Biochemist: The target is a DUF4426 domain-containing protein: MTRTIALAAWLLALLPAAATAQQHEAGGYTILYSVLPADRLHPEVARRYGVERSERRALLTVIVRRTQGDGSDPAVPARIEGTAQSLLGEPLPLRFREVRGEDAIDYLAEIPLRRPDTWRFTLQVRPEGGSTETVRFQREFPAD

The starting minibinder is: MRSRYVSYWFIALQLRGDEAEELAQARRSGADFEEVIAEVLRRLREEGVKFTIEDAAKAIAVVLKHYDPEIDEDEALERIRRALREAERRLRR

Computed backbone of the complex, before any changes:
């Protein structure tokens, strides 16, 4: 009597798809944001953004797009302020710098990173031509 | 540089290191490149990342340039575009 075991394939479906990008839709705009440990950045991405790859930092990237009926959703300038707070620390003011391209406007801020930790972010985002939106989110950084 | 490549850099941020290595290996060997591209596209879409085929292709090309600095960018972009369009057709079926 032969036993056949053929379930290894579903284990490959368990490989994590690390979803680090989030969105906030409000007021006719979509605010996209992601927070990544800086050592996860691909070297070419880190170089172009002027970010040092490091286990001791994380990069917050914010993009604002105007929602349009045709789905083009162009990037728009925005004023962005905010704070980041580790669960055990005081709020850290975020300092954003703007990186512009022909069709892109990216806003970058960095935070110090220790593991394990959880950081809470509160952003005030005012798209050009729009009202200020408050965006709140958390990001967990497990030990490994 | 700053102008044309910045919008796709957000997409490049979402590419995982193991995906980048697999893409580079598949491109060099000539085998399974389109399949690896399709897997990346599926994952990005499942995570809700919004992108055009052109921006995704540029993001992938930037990552591949790290592994092959002598890459012909126009040829690579066109091959990546083809693979992404094929993957998109399969996902719609």
């Amino acid at each position: 009597m032969t036993r056949t075991i053929a379930l290894a394939a579903w284990l490959l479906a368990l490989l994590p798809a690390a979803a680090t990008a989030q969105q906030h839709e409000a007021g006719g705009y979509t605010i996209l944001y992601s927070v990544l440990p800086a050592d996860r950045l691909h070297p070419e991405v880190a170089r172009r953004y002027g970010v040092e790859r490091s286990e001791r930092r994380a990069l917050l990237t914010v993009i604002v797009r105007r929602t349009q009926g045709d789905g083009s959703d162009p990037a728009v300038p925005a004023r962005i302020e905010g704070t980041a707070q580790s669960l055990l620390g005081e709020p850290l003011p975020l300092r954003f710098r703007e990186v512009r391209g022909e069709d892109a406007i990216d806003y970058l801020a960095e935070i110090p990173l220790r593991r394990p930790d959880t950081w809470r972010f509160t952003l005030q985002v005012r798209p050009e031509g729009g009202s200020t939106e408050t965006v709140r989110f958390q990001r967990e950084f497990p030990a490994d | 540089m700053r102008s044309r490549y910045v919008s796709y850099w957000f997409i490049a941020l979402q590419l995982r290191g193991d995906e980048a290595e697999e893409l580079a290996q598949a491109r060099r060997s000539g085998a399974d490149f389109e399949e690896v591209i399709a897997e990346v596209l599926r994952r990005l879409r499942e995570e809700g990342v919004k992108f055009t085929i052109e921006d995704a292709a540029k993001a992938i090309a930037v990552v591949l340039k790290h592994y092959d600095p002598e890459i012909d960018e126009d040829e690579a972009l066109e091959r990546i575009r083809r693979a992404l369009r094929e993957a998109e057709r399969r996902l719609r079926r």

Structural biologist: All the structures and binding effects here are predicted by computation, not measured in a laboratory.

Biochemist: The first design makes the swaps R2->D/S3->Y/S7->E in the binder's opening loop. R2 grazes target E102, S3 has no steady partner, and S7 rests against target A104. What happens?

Structural biologist: Predicted binding is weaker, and no reliable binding pose emerges. The added negative charge may be unwelcome near target E102 and D103, though no single swap can be blamed.

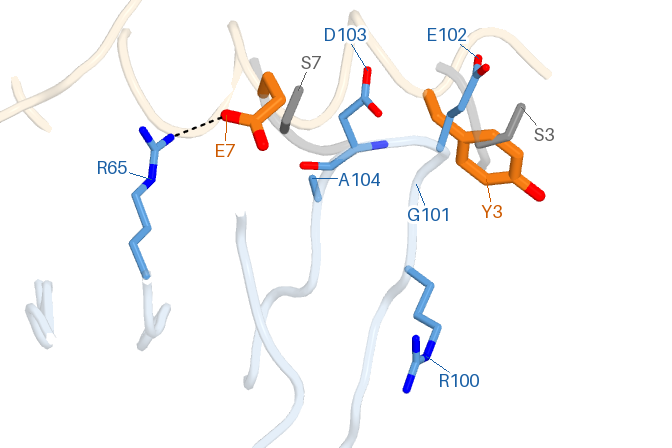
S7->E and S3->Y near target R65, E102, D103 and A104, with old side chains gray, new ones orange and target residues blue. Throughout, dashed lines are the polar contacts of just the one model drawn; the text counts only contacts that most of the models share.

Biochemist: What about R43->V, in helix 3, where the arginine makes no lasting contact with the target?

Structural biologist: It ranks lower than the start, and its placement is uncertain. Contacts don't explain this, although valine may suit the helix less well.

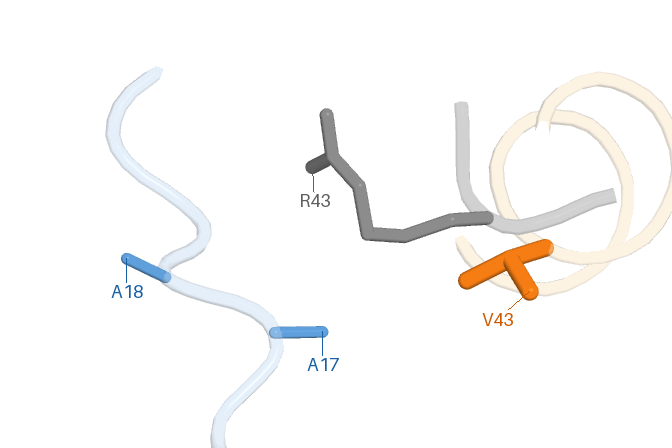
R43->V laid onto the earlier pose, near target A17 and A18.

Biochemist: Next is K50->P/V63->L. Loop residue K50 brushes target Q23 and R65, while V63, in helix 4, lies against target H42.

Structural biologist: Predicted binding is much stronger, and this becomes the running best. P50 packs against target L32, and L63 keeps the H42 contact while adding a backbone hydrogen bond to it. Binder G17 and H66 gain hydrogen bonds to target R40 and E44, respectively. Better nonpolar fit may seat the whole binder more snugly, but the swaps' contributions can't be separated.

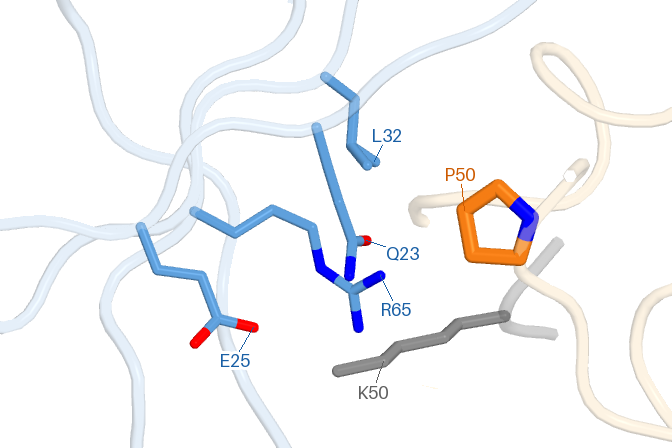
K50->P beside target Q23, E25, L32 and R65.

Biochemist: On that background, E47 in helix 3 hydrogen-bonds to target T20. How does E47->Y fare?

Structural biologist: It is predicted to be harmful. The tyrosine only skims target A17 through A21, so it seems to give up a defined polar contact without finding a place for its ring.

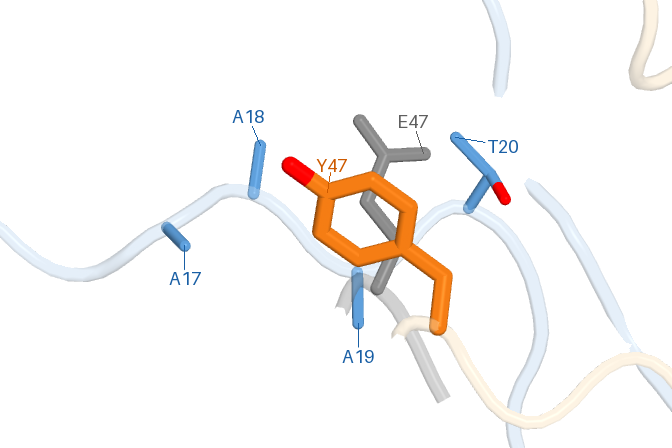
E47->Y beside target A17 through T20.

Biochemist: And A12->V/L13->M in helix 1? A12 just reaches target V45, while L13 sits among target L36, V45, Y49 and T61.

Structural biologist: That ranks far lower, with no dependable pose. Flexible methionine may fit this largely hydrophobic patch less well, or branched valine may disturb the helix.

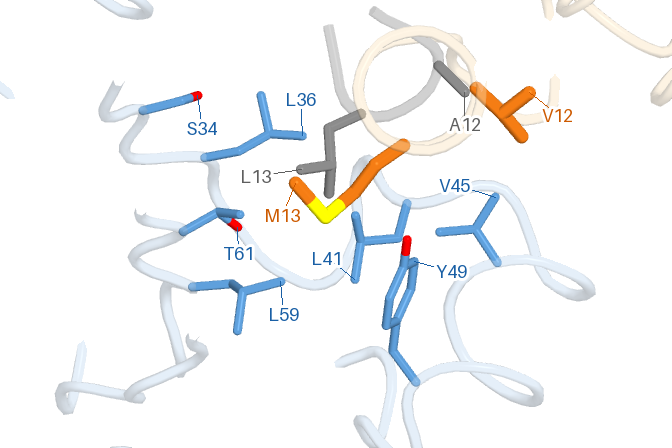
A12->V/L13->M among target L36, L41, V45, Y49 and T61.

Biochemist: Then E46->L/P50->K. E46, in helix 3, grazes target A17, and P50 rests on target L32.

Structural biologist: Predicted binding weakens. Neither new residue holds a target contact, and binder H66 loses its hydrogen bond to target E44. Losing the proline's packing is a plausible cause, though E46->L could contribute.

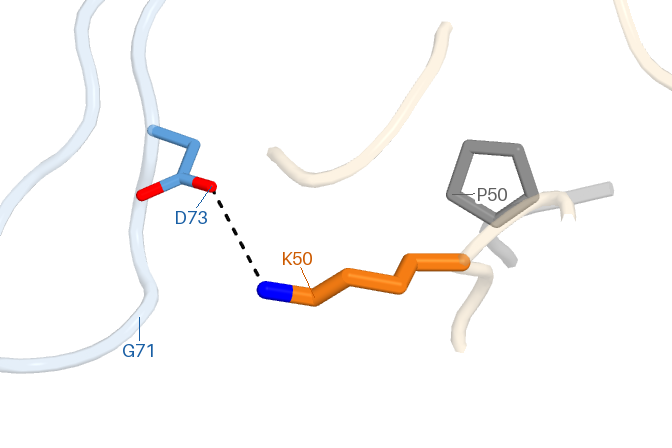
P50->K near target G71 and D73, with the old binder laid onto the new pose.

Biochemist: G17, in helix 2, shares a backbone hydrogen bond with target R40. What does G17->V do?

Structural biologist: It is predicted to be helpful and joins the running best. Valine keeps that bond and packs against target R40 and H42, probably covering surface that glycine, with no side chain, leaves bare. Binder W9 also gains packing with target Y49, and binder Y5 a backbone hydrogen bond to target R65.

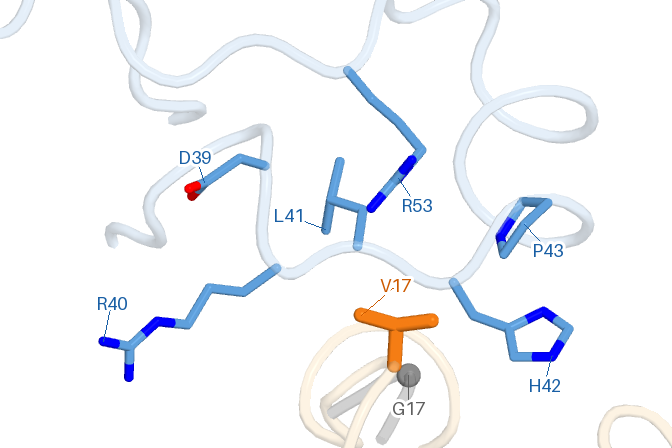
G17->V beside target R40, H42, P43 and R53.

Biochemist: What about L15->M/V17->E? Loop residue L15 lightly touches target R40 and H42, the residues V17 packs against.

Structural biologist: The design ranks lower. M15 has no steady partner. E17 keeps the backbone bond, meets target P43 and forms a salt bridge with target R53, but the R40 and H42 packing goes. The new charge pair may not repay that loss.

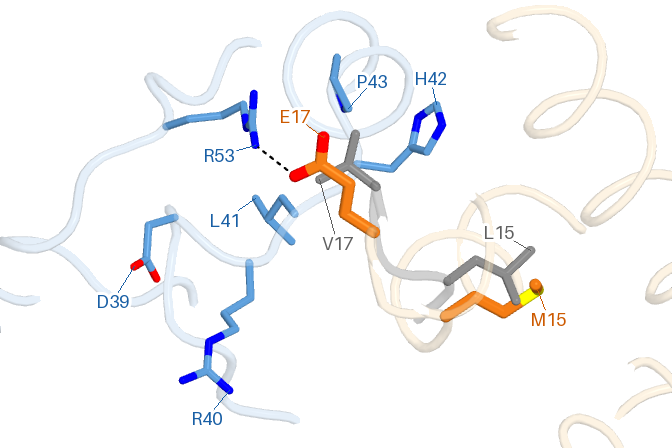
L15->M/V17->E near target R40, H42, P43 and R53.

Biochemist: Now R2->K/Q14->K/V17->A. R2 has no steady contact here, Q14 in helix 1 hydrogen-bonds to target S34, and V17 leans on target R40 and H42.

Structural biologist: Predicted binding is much weaker. K2 stays unengaged, and K14 and A17 keep their predecessors' hydrogen bonds, but alanine loses valine's packing. That loss may matter, as may placing a positive charge at position 14, beside the binder's hydrophobic contacts.

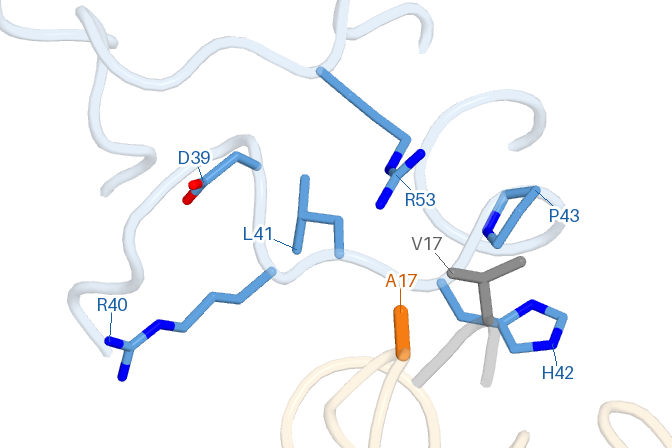
V17->A beside target R40, H42 and P43.

Biochemist: In the running best, E47 only brushes target T20. How about E47->Q?

Structural biologist: It is predicted to be harmless, ranking about the same, and isn't carried forward. Glutamine brushes T20 too, suggesting that the charge matters little in this pose.

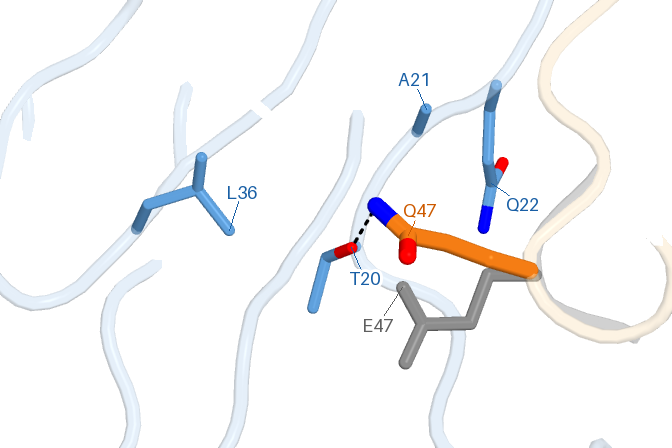
E47->Q near target T20, A21, Q22 and L36.

Biochemist: And E47->D/P50->Q/Y67->Q? E47 grazes target T20, P50 sits on target L32, and Y67 in helix 4 both packs against and hydrogen-bonds to target H42.

Structural biologist: Together they are predicted to be harmful. Only glancing contacts remain: D47 around target T20, Q50 with target Q23, and Q67 with target H42. The flexible glutamines probably replace the proline and tyrosine rings poorly.

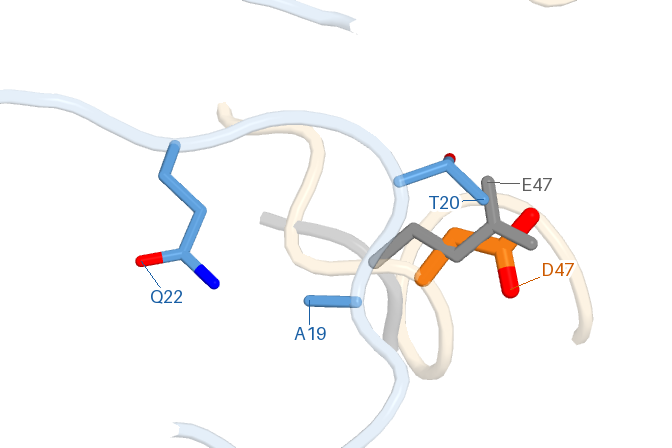
E47->D near target A19, T20 and Q22.

Biochemist: Back in helix 1, what about F10->M/L13->F? F10 lies on target T61 and I63, and L13 on target L36, V45, Y49 and T61.

Structural biologist: It ranks far lower. M10 additionally reaches target L32, and F13 target S34, L41 and L59, but binder W9 loses target Y49. Touching more residues needn't mean fitting better: the larger ring may shift the helix, or the ring at position 10 may be missed.

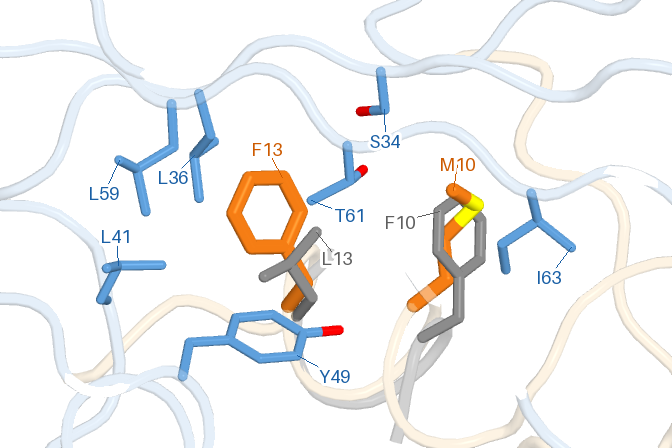
F10->M/L13->F among target S34, L36, Y49, T61 and I63.

Biochemist: Loop residue R4 skims target R65, G71, S72 and D73. What comes of R4->Y?

Structural biologist: Predicted binding is weaker. Tyrosine finds no stable partner, and binder W9 again loses target Y49. Arginine's charge may offer a useful attraction to target D73, even through loose contact.

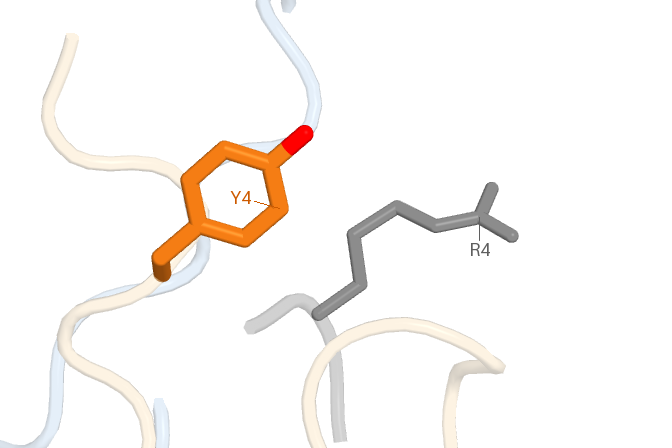
R4->Y with the old binder laid onto the new pose and no target residue close enough to draw.

Biochemist: What of L63->I, where the leucine packs against target H42?

Structural biologist: It is predicted to be very harmful. Isoleucine still meets H42, but binder L13 loses target L36, and binder H66 and Y5 lose their hydrogen bonds to target E44 and R65. Binder R43 also approaches the like-charged target R40. Branching closer to the backbone may shift how the whole binder sits.

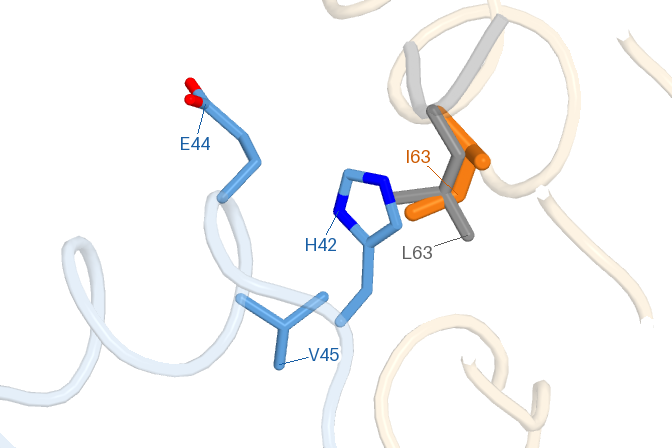
L63->I beside target H42, E44 and V45.

Biochemist: And F10->M alone, replacing the ring that lies on target T61 and I63?

Structural biologist: Predicted binding is far weaker, and the binder can't be placed reliably. This swap is therefore damaging even without L13->F. A broad, rigid ring probably covers that target strand better than a flexible chain.

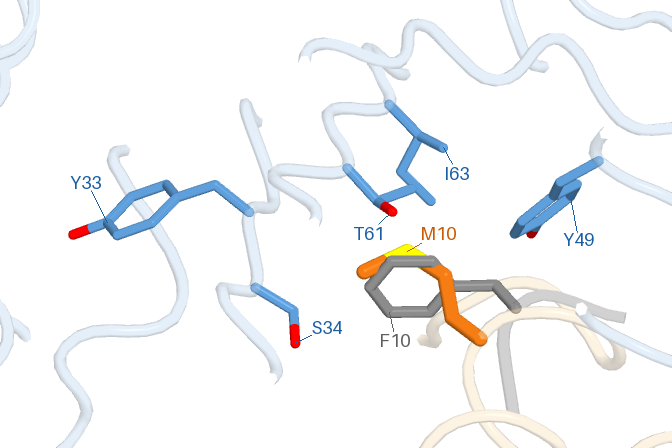
F10->M near target S34, Y49, T61 and I63.

Biochemist: Next, R4->L/F10->S/L63->T. R4 hovers near target D73, F10 covers target T61 and I63, and L63 meets target H42.

Structural biologist: This ranks far lower, again without a trustworthy pose. Losing the ring could be enough, given F10->M, but the design also removes arginine's charge and puts isoleucine-like branching at position 63.

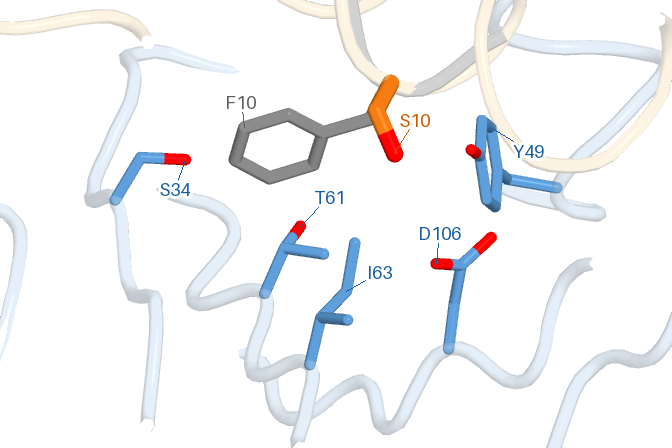
F10->S laid onto the earlier pose, near target S34, T61, I63 and D106.

Biochemist: What about S7->G/Q14->H/A31->E? S7 now grazes target A104, Q14 hydrogen-bonds to target S34, and loop residue A31 has no steady contact.

Structural biologist: Predicted binding is stronger, making this the running best. H14 keeps the S34 bond and adds packing against target L36, G7 brushes target R65, and E31 stays unengaged. In the opening loop, R4 gains a salt bridge with target D73, Y5 a backbone bond with target G71, and V6 packing with target L32. Binder V17 does lose its backbone bond to target R40. Glycine may let the loop settle while histidine combines polarity with a flat packing face, but neither is tested alone.

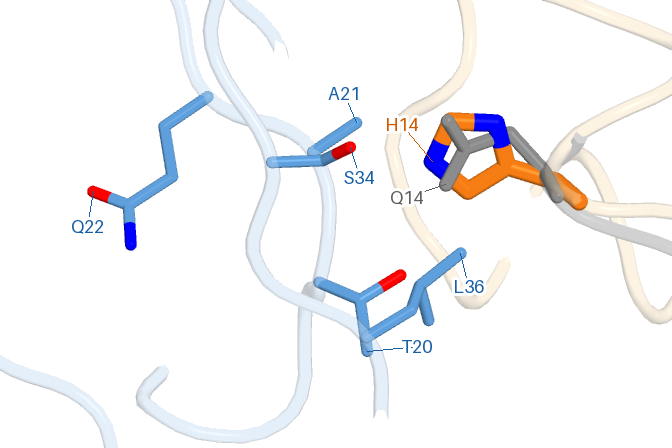
Q14->H beside target T20, A21, S34 and L36.

Biochemist: Y67 still packs against and hydrogen-bonds to target H42. How does Y67->N do?

Structural biologist: It ranks lower. Asparagine keeps a hydrogen bond to H42 but loses the packing, and binder H66 loses its bond to target E44. Tyrosine's ring seems to contribute something a polar group alone can't supply.

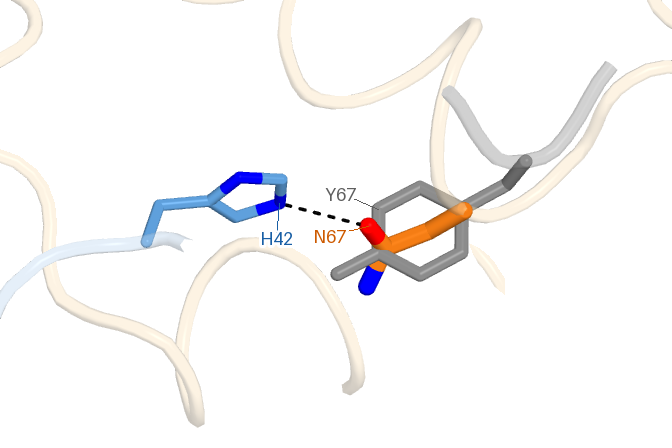
Y67->N beside target H42.

Biochemist: And H14->L/V49->L/L63->F? H14 engages target S34 and L36, loop residue V49 grazes target A21, and L63 rests on target H42.

Structural biologist: The combination is predicted to be very harmful. Both new leucines pack against target A21, and F63 reaches target V45 as well as H42. However, the S34 hydrogen bond disappears, and binder Y5 loses its packing with target R65 and S72 and its bond to target G71. The added hydrophobic bulk may pull the binder out of register.

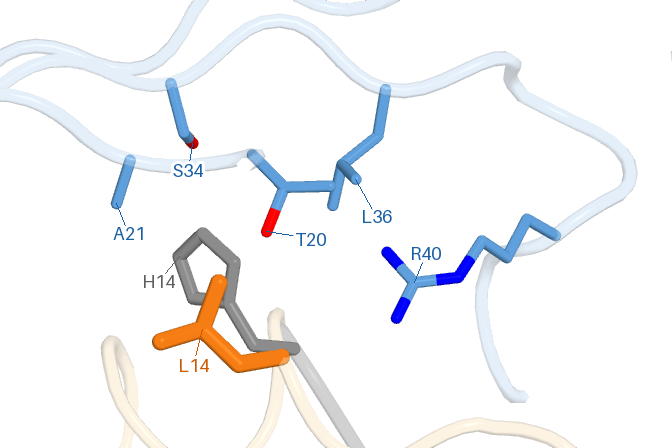
H14->L near target T20, A21, S34 and L36.

Biochemist: Which design is best overall?

Structural biologist: The one carrying S7->G/Q14->H/G17->V/A31->E/K50->P/V63->L. It ranks far higher than the start, and its interface is predicted with confidence.

Its sequence is: MRSRYVGYWFIALHLRVDEAEELAQARRSGEDFEEVIAEVLRRLREEGVPFTIEDAAKAIAVLLKHYDPEIDEDEALERIRRALREAERRLRR

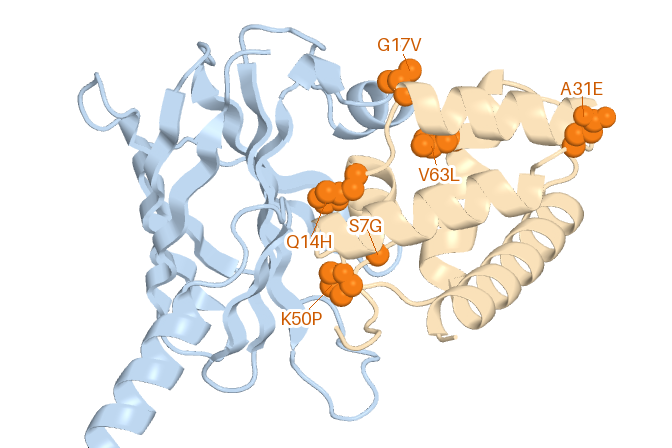
The final complex, with the target pale blue, the binder pale orange and side chains that differ from the start as orange spheres.

Biochemist: So what does this target want from a binder?

Structural biologist: The predictions favor a closely fitted hydrophobic face on helix 1: aromatic F10 over target T61 and I63, L13 among target L36, L41, V45 and Y49, and W9 against target V45, R48 and Y49. The evidence is most direct for F10, since L13 changes only alongside other swaps and W9 never changes. Beside them, they favor a residue like H14 that can both pack and hydrogen-bond to target S34.

Around target H42, they favor valine at binder position 17, leucine at 63 and tyrosine at 67, each supported by a single swap, with H66 bonding to target E44. At the edges, the favored design has P50 on target L32, a positive R4 near target D73, and Y5's backbone bonded to target R65 and G71. Binder position 47 tolerates glutamine in an earlier pose, but its glutamate ends up bonding to target T20 and pairing with target R40.

The predictions disfavor removing the rings at binder positions 10 and 67, isoleucine at 63, and tyrosine at 4 or 47. More tentatively, they disfavor an acidic opening loop and extra bulk at 13 or 63, where reaching more of the target comes with weaker predicted binding.